Minibinder variants against an SMI1/KNR4 family protein

The target was an SMI1/KNR4 family protein from Pseudomonadota.

Target sequence: MNIDFLGKKRNVIFNDFSLKQSIPLNEQRDELKEDMLQVEYPGGYLLDVGWRPSFNLNGNFYICLIKDFDWDTPIYNGSAKDIASLLFEINQAINKL

Starting binder sequence: SFIRRTEGDSAAVEREIARIAAAGTEEARYVVTELTRKLNRIRRLLALVRAAGPAQARFFEKIIDKAVKDAGEAVDRFDNQ

The predicted pose of the binder on its target:
Amino acid sequence: MNIDFLGKKRNVIFNDFSLKQSIPLNEQRDELKEDMLQVEYPGGYLLDVGWRPSFNLNGNFYICLIKDFDWDTPIYNGSAKDIASLLFEINQAINKL
Amino acid sequence: SFIRRTEGDSAAVEREIARIAAAGTEEARYVVTELTRKLNRIRRLLALVRAAGPAQARFFEKIIDKAVKDAGEAVDRFDNQ
Repeated sequence: MNIDFLGKKRNVIFNDFSLKQSIPLNEQRDELKEDMLQVEYPGGYLLDVGWRPSFNLNGNFYICLIKDFDWDTPIYNGSAKDIASLLFEINQAINKL
Repeated sequence: SFIRRTEGDSAAVEREIARIAAAGTEEARYVVTELTRKLNRIRRLLALVRAAGPAQARFFEKIIDKAVKDAGEAVDRFDNQ
């Protein structure tokens, strides 16, 4: 997934997003991974996306924007239960830059 | 050194994978899959540390530290089920 919305520079550290939007999530349990996407932005920012708890259909996407590796105090912390909501949350996180 | 410590952490994760796989359950299979992916990612990042200058190495080291911590938490979640 390439997320260059608003023209902001970024560096994709890790992208293992394998979900297909045309398939219901409950038929893609094996793709509900804790580590899906990590993107670095200028200024010490990191976007971190995954599904938690991994492989658990009752979990949710976790969307986190952190500064200077402070996962304990994220600048943005969102959640989503489907791909459309995930894309909205990613966009909201990026807009904090 | 960071590299030697991380090689030790990687070996520990590998041992946990083998131990959890021996349980033979569906839940163990999912945890093994998750840990294997994390281990592969840690090893790829460590290769970047070896090739990087000091500033880039510190960046990747922070990402690796988080990944190792996350792997430990995944093991703890399995053991506390």

All structures and outcomes described here were predicted by computation, and none was measured.

The Ala67Arg variant was predicted to bind more strongly than the starting design. Ala67, on the binder's third helix, had no lasting contact with the target, whereas the arginine lay against the target's Asp35 and formed salt bridges with it and Asp48. Reaching this acidic patch with a longer side chain probably explained the gain, and the edit was carried forward.

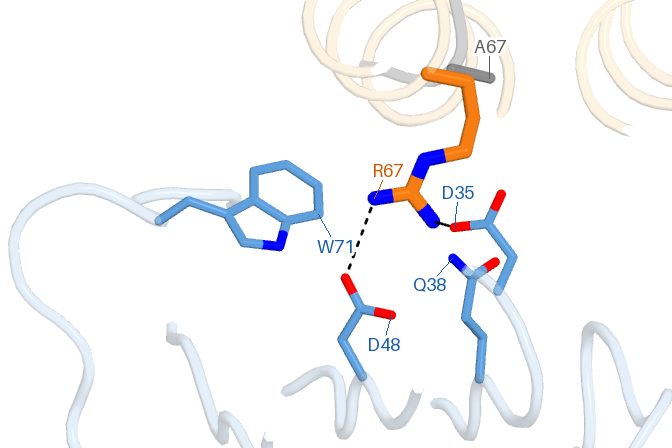
Ala67Arg with target Asp35, Gln38, Asp48 and Trp71, showing the old side chain in gray, the new one in orange and target residues in blue. Each close-up shows one of several predicted models, with close polar atoms joined by dashes; the description keeps to bonds found in a majority of the models.

What Tyr30Leu and Glu34His did to predicted binding was weaken it greatly. On the binder's second helix, Tyr30 had rested on the target's Arg29 and Phe55 and hydrogen bonded to its Asp30, while Glu34 had hydrogen bonded to target Ser54 and the backbone of target Glu34. The variant could not be placed reliably, and either edit may have been responsible.

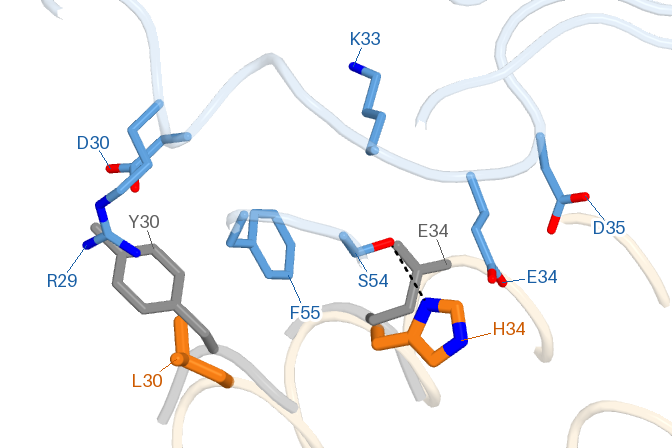
Tyr30Leu and Glu34His with target Arg29, Asp30, Glu34, Ser54 and Phe55.

With Ile63His applied, modelled binding stayed about level with the best design so far. Ile63, on the third helix, had only grazed the target's Ile13, Gln38 and Phe69. Histidine settled against target Leu46 and Phe69, while the binder's Arg67 lost its salt bridge to target Asp48. Neither change appeared to matter much, and isoleucine was retained.

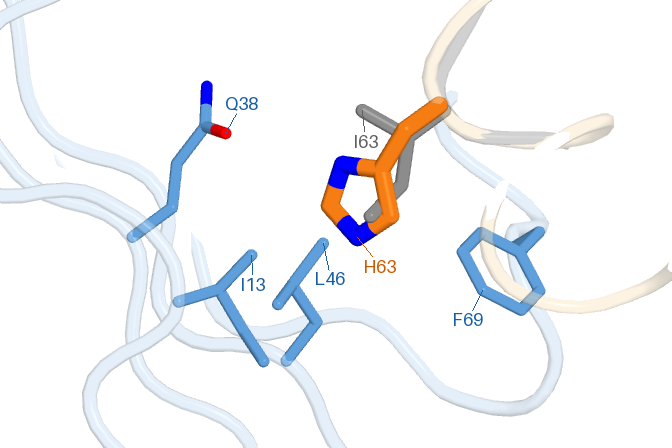
Ile63His with target Ile13, Gln38, Leu46 and Phe69.

Thr33Phe and Phe59Tyr came next: predicted binding deteriorated. Binder residue 33 still met the target's Phe55, residue 59 on the third helix still met its Ile13, Glu40 and Phe69, and the binder's Glu26 gained a salt bridge to target Arg29. These contacts did not explain the decline, and the pair was dropped.

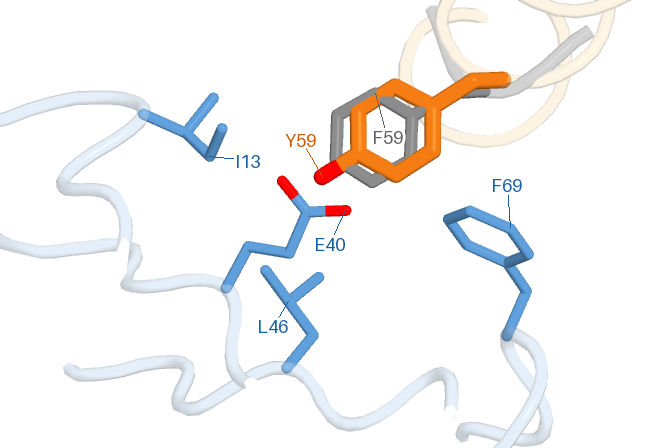
Phe59Tyr with target Ile13, Glu40, Leu46 and Phe69.

The Glu27Pro variant was expected to bind on par with the best design so far. Neither side chain at this second-helix position made steady contact with the target. Proline often disrupts a helix, but this site seemed to tolerate it. The edit was not kept.

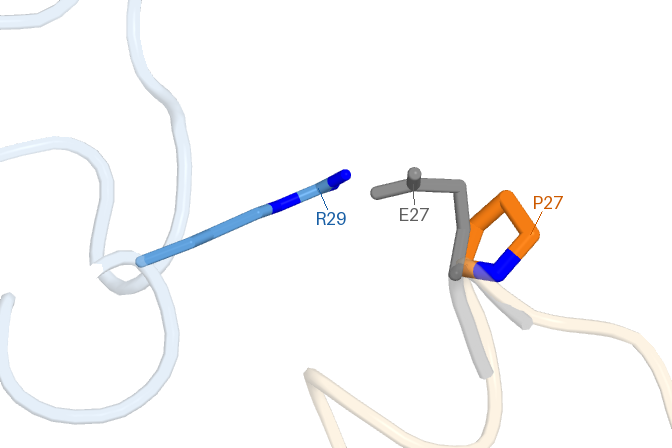
Glu27Pro with target Arg29.

The computed effect of Glu34Lys was to weaken binding sharply, leaving no dependable bound pose. The binder's Glu34 sat close to the target's acidic Glu34 and Asp35, so a positive charge might have seemed a natural fit. However, the glutamate also accepted hydrogen bonds from target Ser54 and the target backbone, which a lysine side chain cannot do. Local fit may have mattered more than charge.

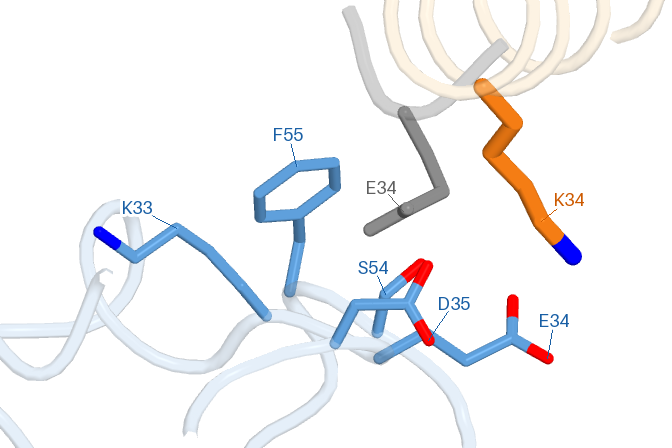
Glu34Lys with target Lys33, Glu34, Asp35, Ser54 and Phe55.

With Glu34Arg and Arg67His applied, predicted binding was greatly reduced. Arg34 formed a salt bridge with target Glu34 in place of the old hydrogen bonds, and His67 only brushed the target where arginine had paired with Asp35 and Asp48. The binder shifted: its Arg41 and Arg44 paired with target Asp16, and its Arg77 parted from target Glu34. The new salt bridges evidently did not make up for the losses.

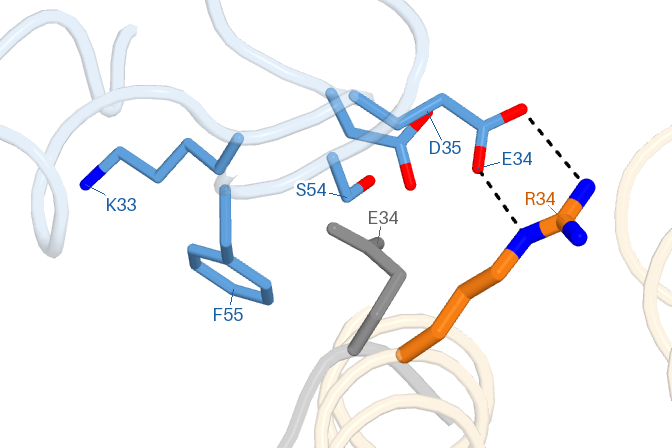
Glu34Arg with target Lys33, Glu34, Asp35, Ser54 and Phe55.

Lys66Met followed: modelled binding fell far below that of the best design so far. Methionine kept this third-helix position against the target's Trp71 and removed a positive charge near its Arg52, but the binder's Arg37 lost a hydrogen bond to the backbone of target Asp35. The lysine's charge may have been useful on this largely acidic surface, so that packing alone could not replace it.

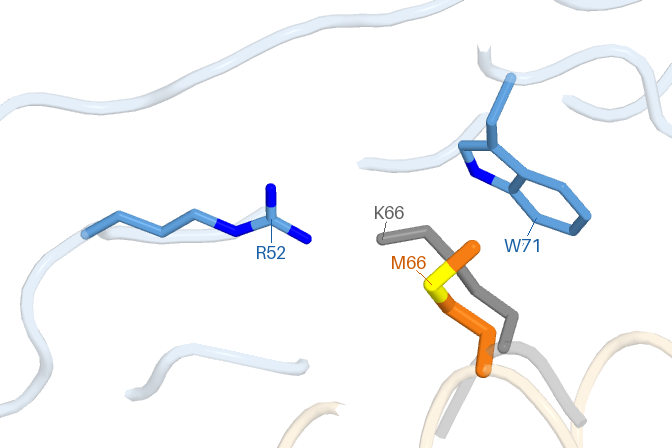
Lys66Met with target Arg52 and Trp71.

The variant with Tyr30Gln and Lys66Ala was predicted to bind far more weakly. It removed both the ring that had covered target Arg29 and Phe55 and the long chain that had lain along target Trp71. No trustworthy pose emerged, so the lost packing was only a plausible cause.

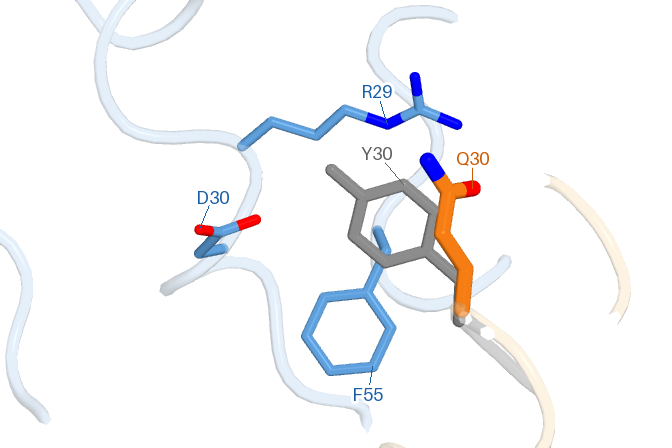
Tyr30Gln, laid onto the earlier design's pose, with target Arg29, Asp30 and Phe55.

What Lys38Arg and Asp70Ser did to computed binding was weaken it severely. Arg38, on the second helix, kept the lysine's salt bridges to target Glu34 and Asp35. Ser70, on the third, escaped repulsion from those acids but gave up a salt bridge to target Arg52. The binder's Tyr30 and Glu34 also lost hydrogen bonds, suggesting that the pair disturbed the wider polar network.

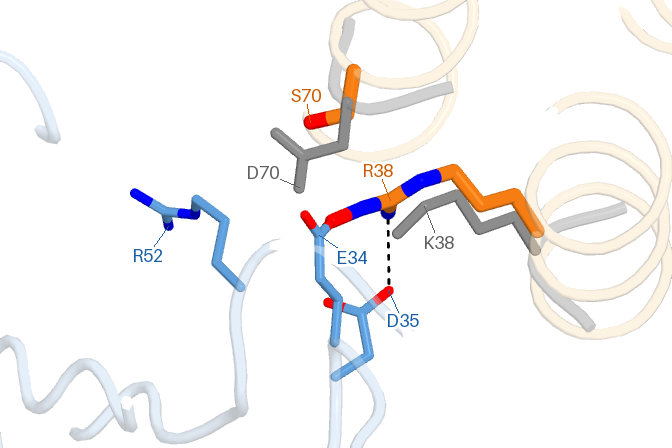
Lys38Arg and Asp70Ser with target Glu34, Asp35 and Arg52.

With Glu34Asp and Lys38Gly applied, binding was expected to be much reduced. The shorter Asp34 still hydrogen bonded to target Ser54 but no longer to the target backbone. Gly38 lost the salt bridges to target Glu34 and Asp35, although the binder's Arg41 picked up the latter. Losing the lysine's charge, and placing flexible glycine in a helix, could both have contributed.

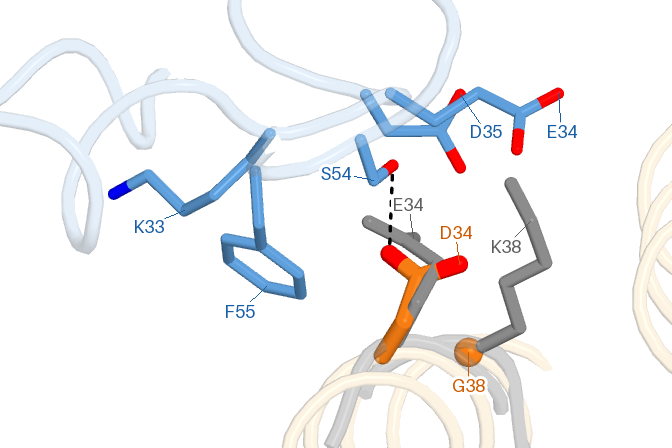
Glu34Asp and Lys38Gly with target Glu34, Asp35, Ser54 and Phe55.

Tyr30Asp was then paired with Phe59Arg: predicted binding deteriorated steeply, and the binder's placement became uncertain. Charged side chains replaced the rings that had met target Arg29 and Phe55 at one patch and target Ile13, Glu40 and Phe69 at another. Each patch offered an opposite charge, but this apparently was no substitute for aromatic packing.

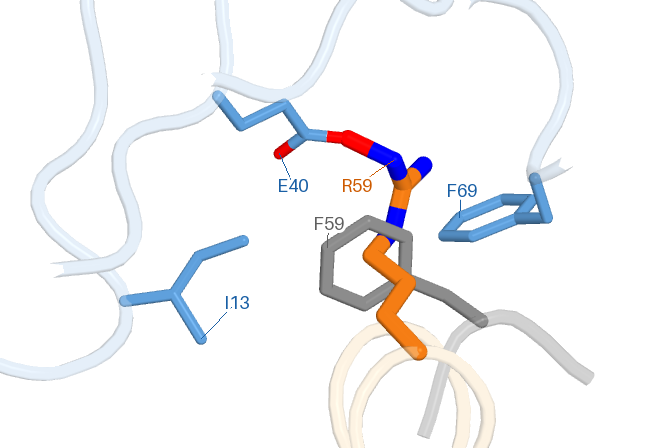
Phe59Arg with target Ile13, Glu40 and Phe69.

The Lys66Pro variant was predicted to bind much more weakly than the best design so far, and it gave no reliable pose. Proline removed the side chain that had leaned on target Trp71. Lacking a backbone amide hydrogen, it probably also distorted the third helix.

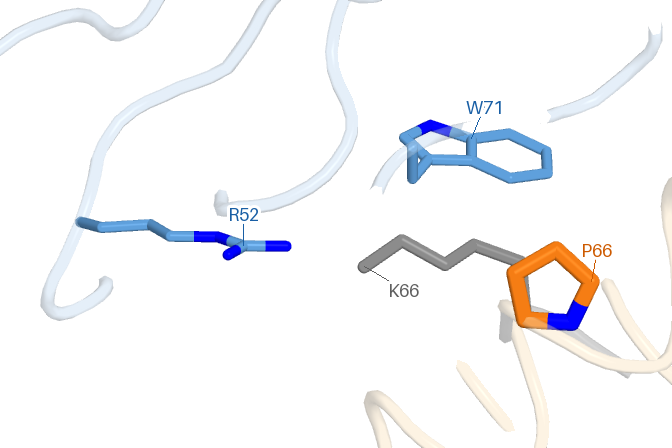
Lys66Pro, laid onto the earlier design's pose, with target Arg52 and Trp71.

The modelled effect of Phe59Met and Asp70Glu was to weaken binding. Both kept their target partners, Met59 with Ile13, Glu40 and Phe69, and Glu70 with Arg52. Elsewhere, the binder's Glu34 lost its hydrogen bond to the target backbone and its Arg67 no longer nestled against target Asp35. Even these conservative changes in shape may have loosened the fit.

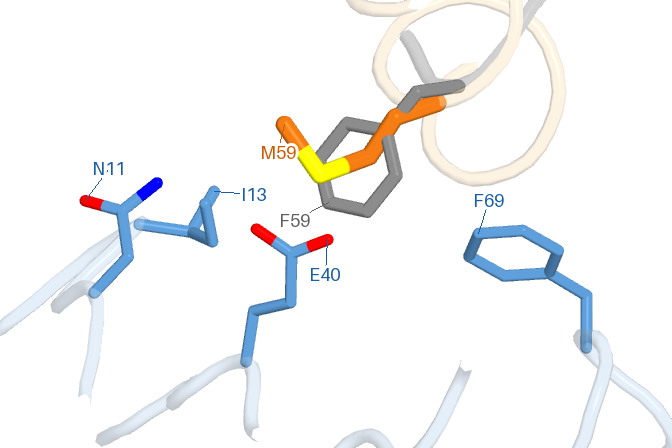
Phe59Met with target Asn11, Ile13, Glu40 and Phe69.

With Thr33Gly applied, predicted binding was drastically reduced, and no credible complex was obtained. Thr33 had sat against target Phe55, alongside the binder's Tyr30. Glycine offers no side chain for that contact and favors helices poorly, and either property could have accounted for the result.

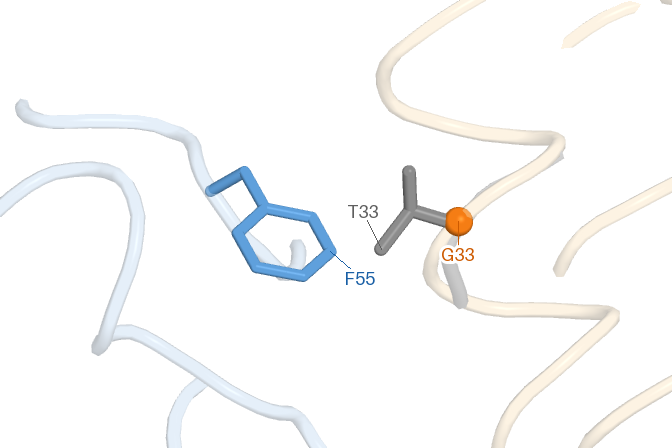
Thr33Gly, laid onto the earlier design's pose, with target Phe55.

Tyr30Ala was combined with Arg41Tyr: computed binding dropped well below that of the best design so far. Tyr41, on the second helix, preserved the arginine's contact with target Phe14 and hydrogen bond to target Gln38, and also touched target Asp35. Ala30 lost all of the tyrosine's contacts, making it the likelier cause of this large decline, though it was not tested alone.

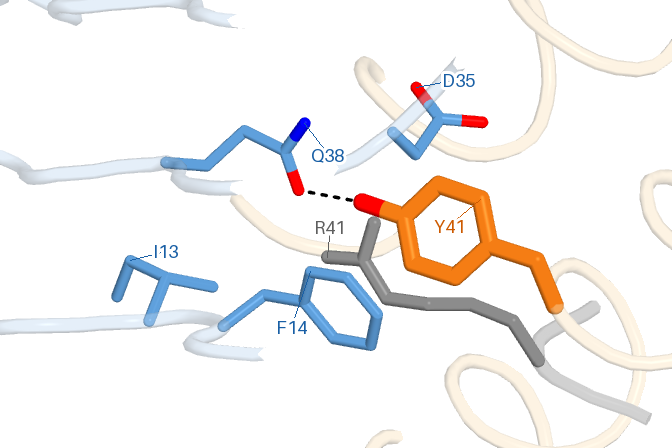
Arg41Tyr with target Ile13, Phe14, Asp35 and Gln38.

The Arg44Gln variant was expected to bind more strongly than the best design so far, which still carried only Ala67Arg. Neither residue at this second-helix site held a steady target contact, so the benefit was probably indirect. The binder's Arg41 moved its hydrogen bond from target Gln38 to the backbone of target Ile13, while its Arg67 left target Asp48 and bonded to Gln38. The edit was carried forward.

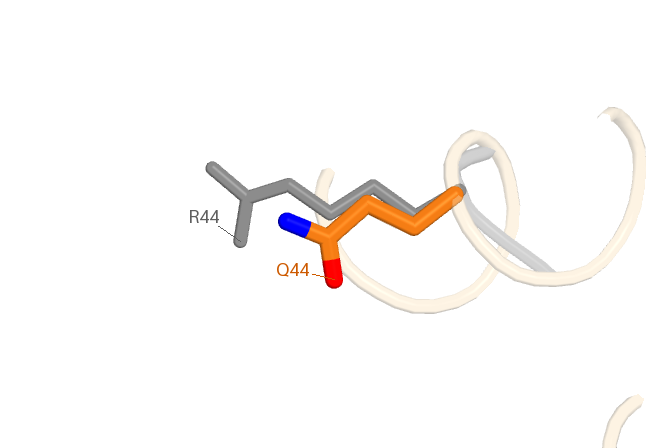
Arg44Gln, with no target residue near enough to be drawn.

What Ile63Leu and Arg67Tyr did to predicted binding was strengthen it. Leu63 reached target Ile13 while keeping contact with Phe69. Tyr67 gave up the salt bridge to target Asp35 but lay against both it and Gln38, retaining the hydrogen bond to the latter. The binder's Arg37 and Arg41 gained hydrogen bonds to the target backbone and Arg41 paired with target Asp16, while the binder's Glu34 lost its hydrogen bonds. Closer packing may have outweighed the losses, but neither edit could be credited alone. Both were kept.

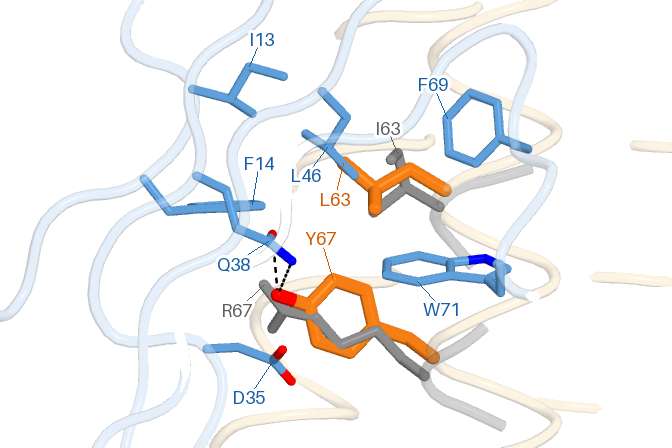
Ile63Leu and Arg67Tyr with target Ile13, Asp35, Gln38 and Phe69.

The best design overall carried Arg44Gln, Ile63Leu and Ala67Tyr relative to the start. It was predicted to bind far better than the starting design, with a confidently modelled interface.

Final binder sequence: SFIRRTEGDSAAVEREIARIAAAGTEEARYVVTELTRKLNRIRQLLALVRAAGPAQARFFEKLIDKYVKDAGEAVDRFDNQ

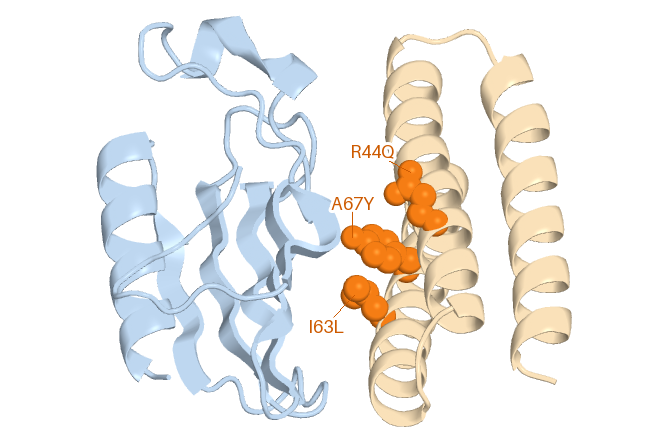
The whole final complex, with the target in pale blue, the binder in pale orange and side chains that differ from the start as orange spheres.

The predictions favored a binder that covered the target's exposed hydrophobic side chains with its second and third helices. Binder Tyr30 and Thr33 met target Phe55, binder Phe59 and Leu63 met target Ile13 and Phe69, and in the final complex binder Arg41, Gln44 and Leu45 met target Phe14. Position 67 did best with a large side chain able to reach target Asp35 and hydrogen bond to Gln38, and it did not need a positive charge. At position 44, neutral glutamine was preferred to arginine.

Around the target's acidic Asp16, Glu34 and Asp35, the favored design kept the basic binder residues Arg37, Lys38, Arg41 and Lys66. It also kept its own Glu34 and Asp70 despite the like charges nearby, as every variant that changed either fared worse. The clearest things to avoid, from single edits, were glycine at 33, lysine at 34, and methionine or proline at 66. Replacing Tyr30, Lys38, Phe59 or Asp70 also went with weaker predicted binding every time, although those positions were only changed alongside another edit.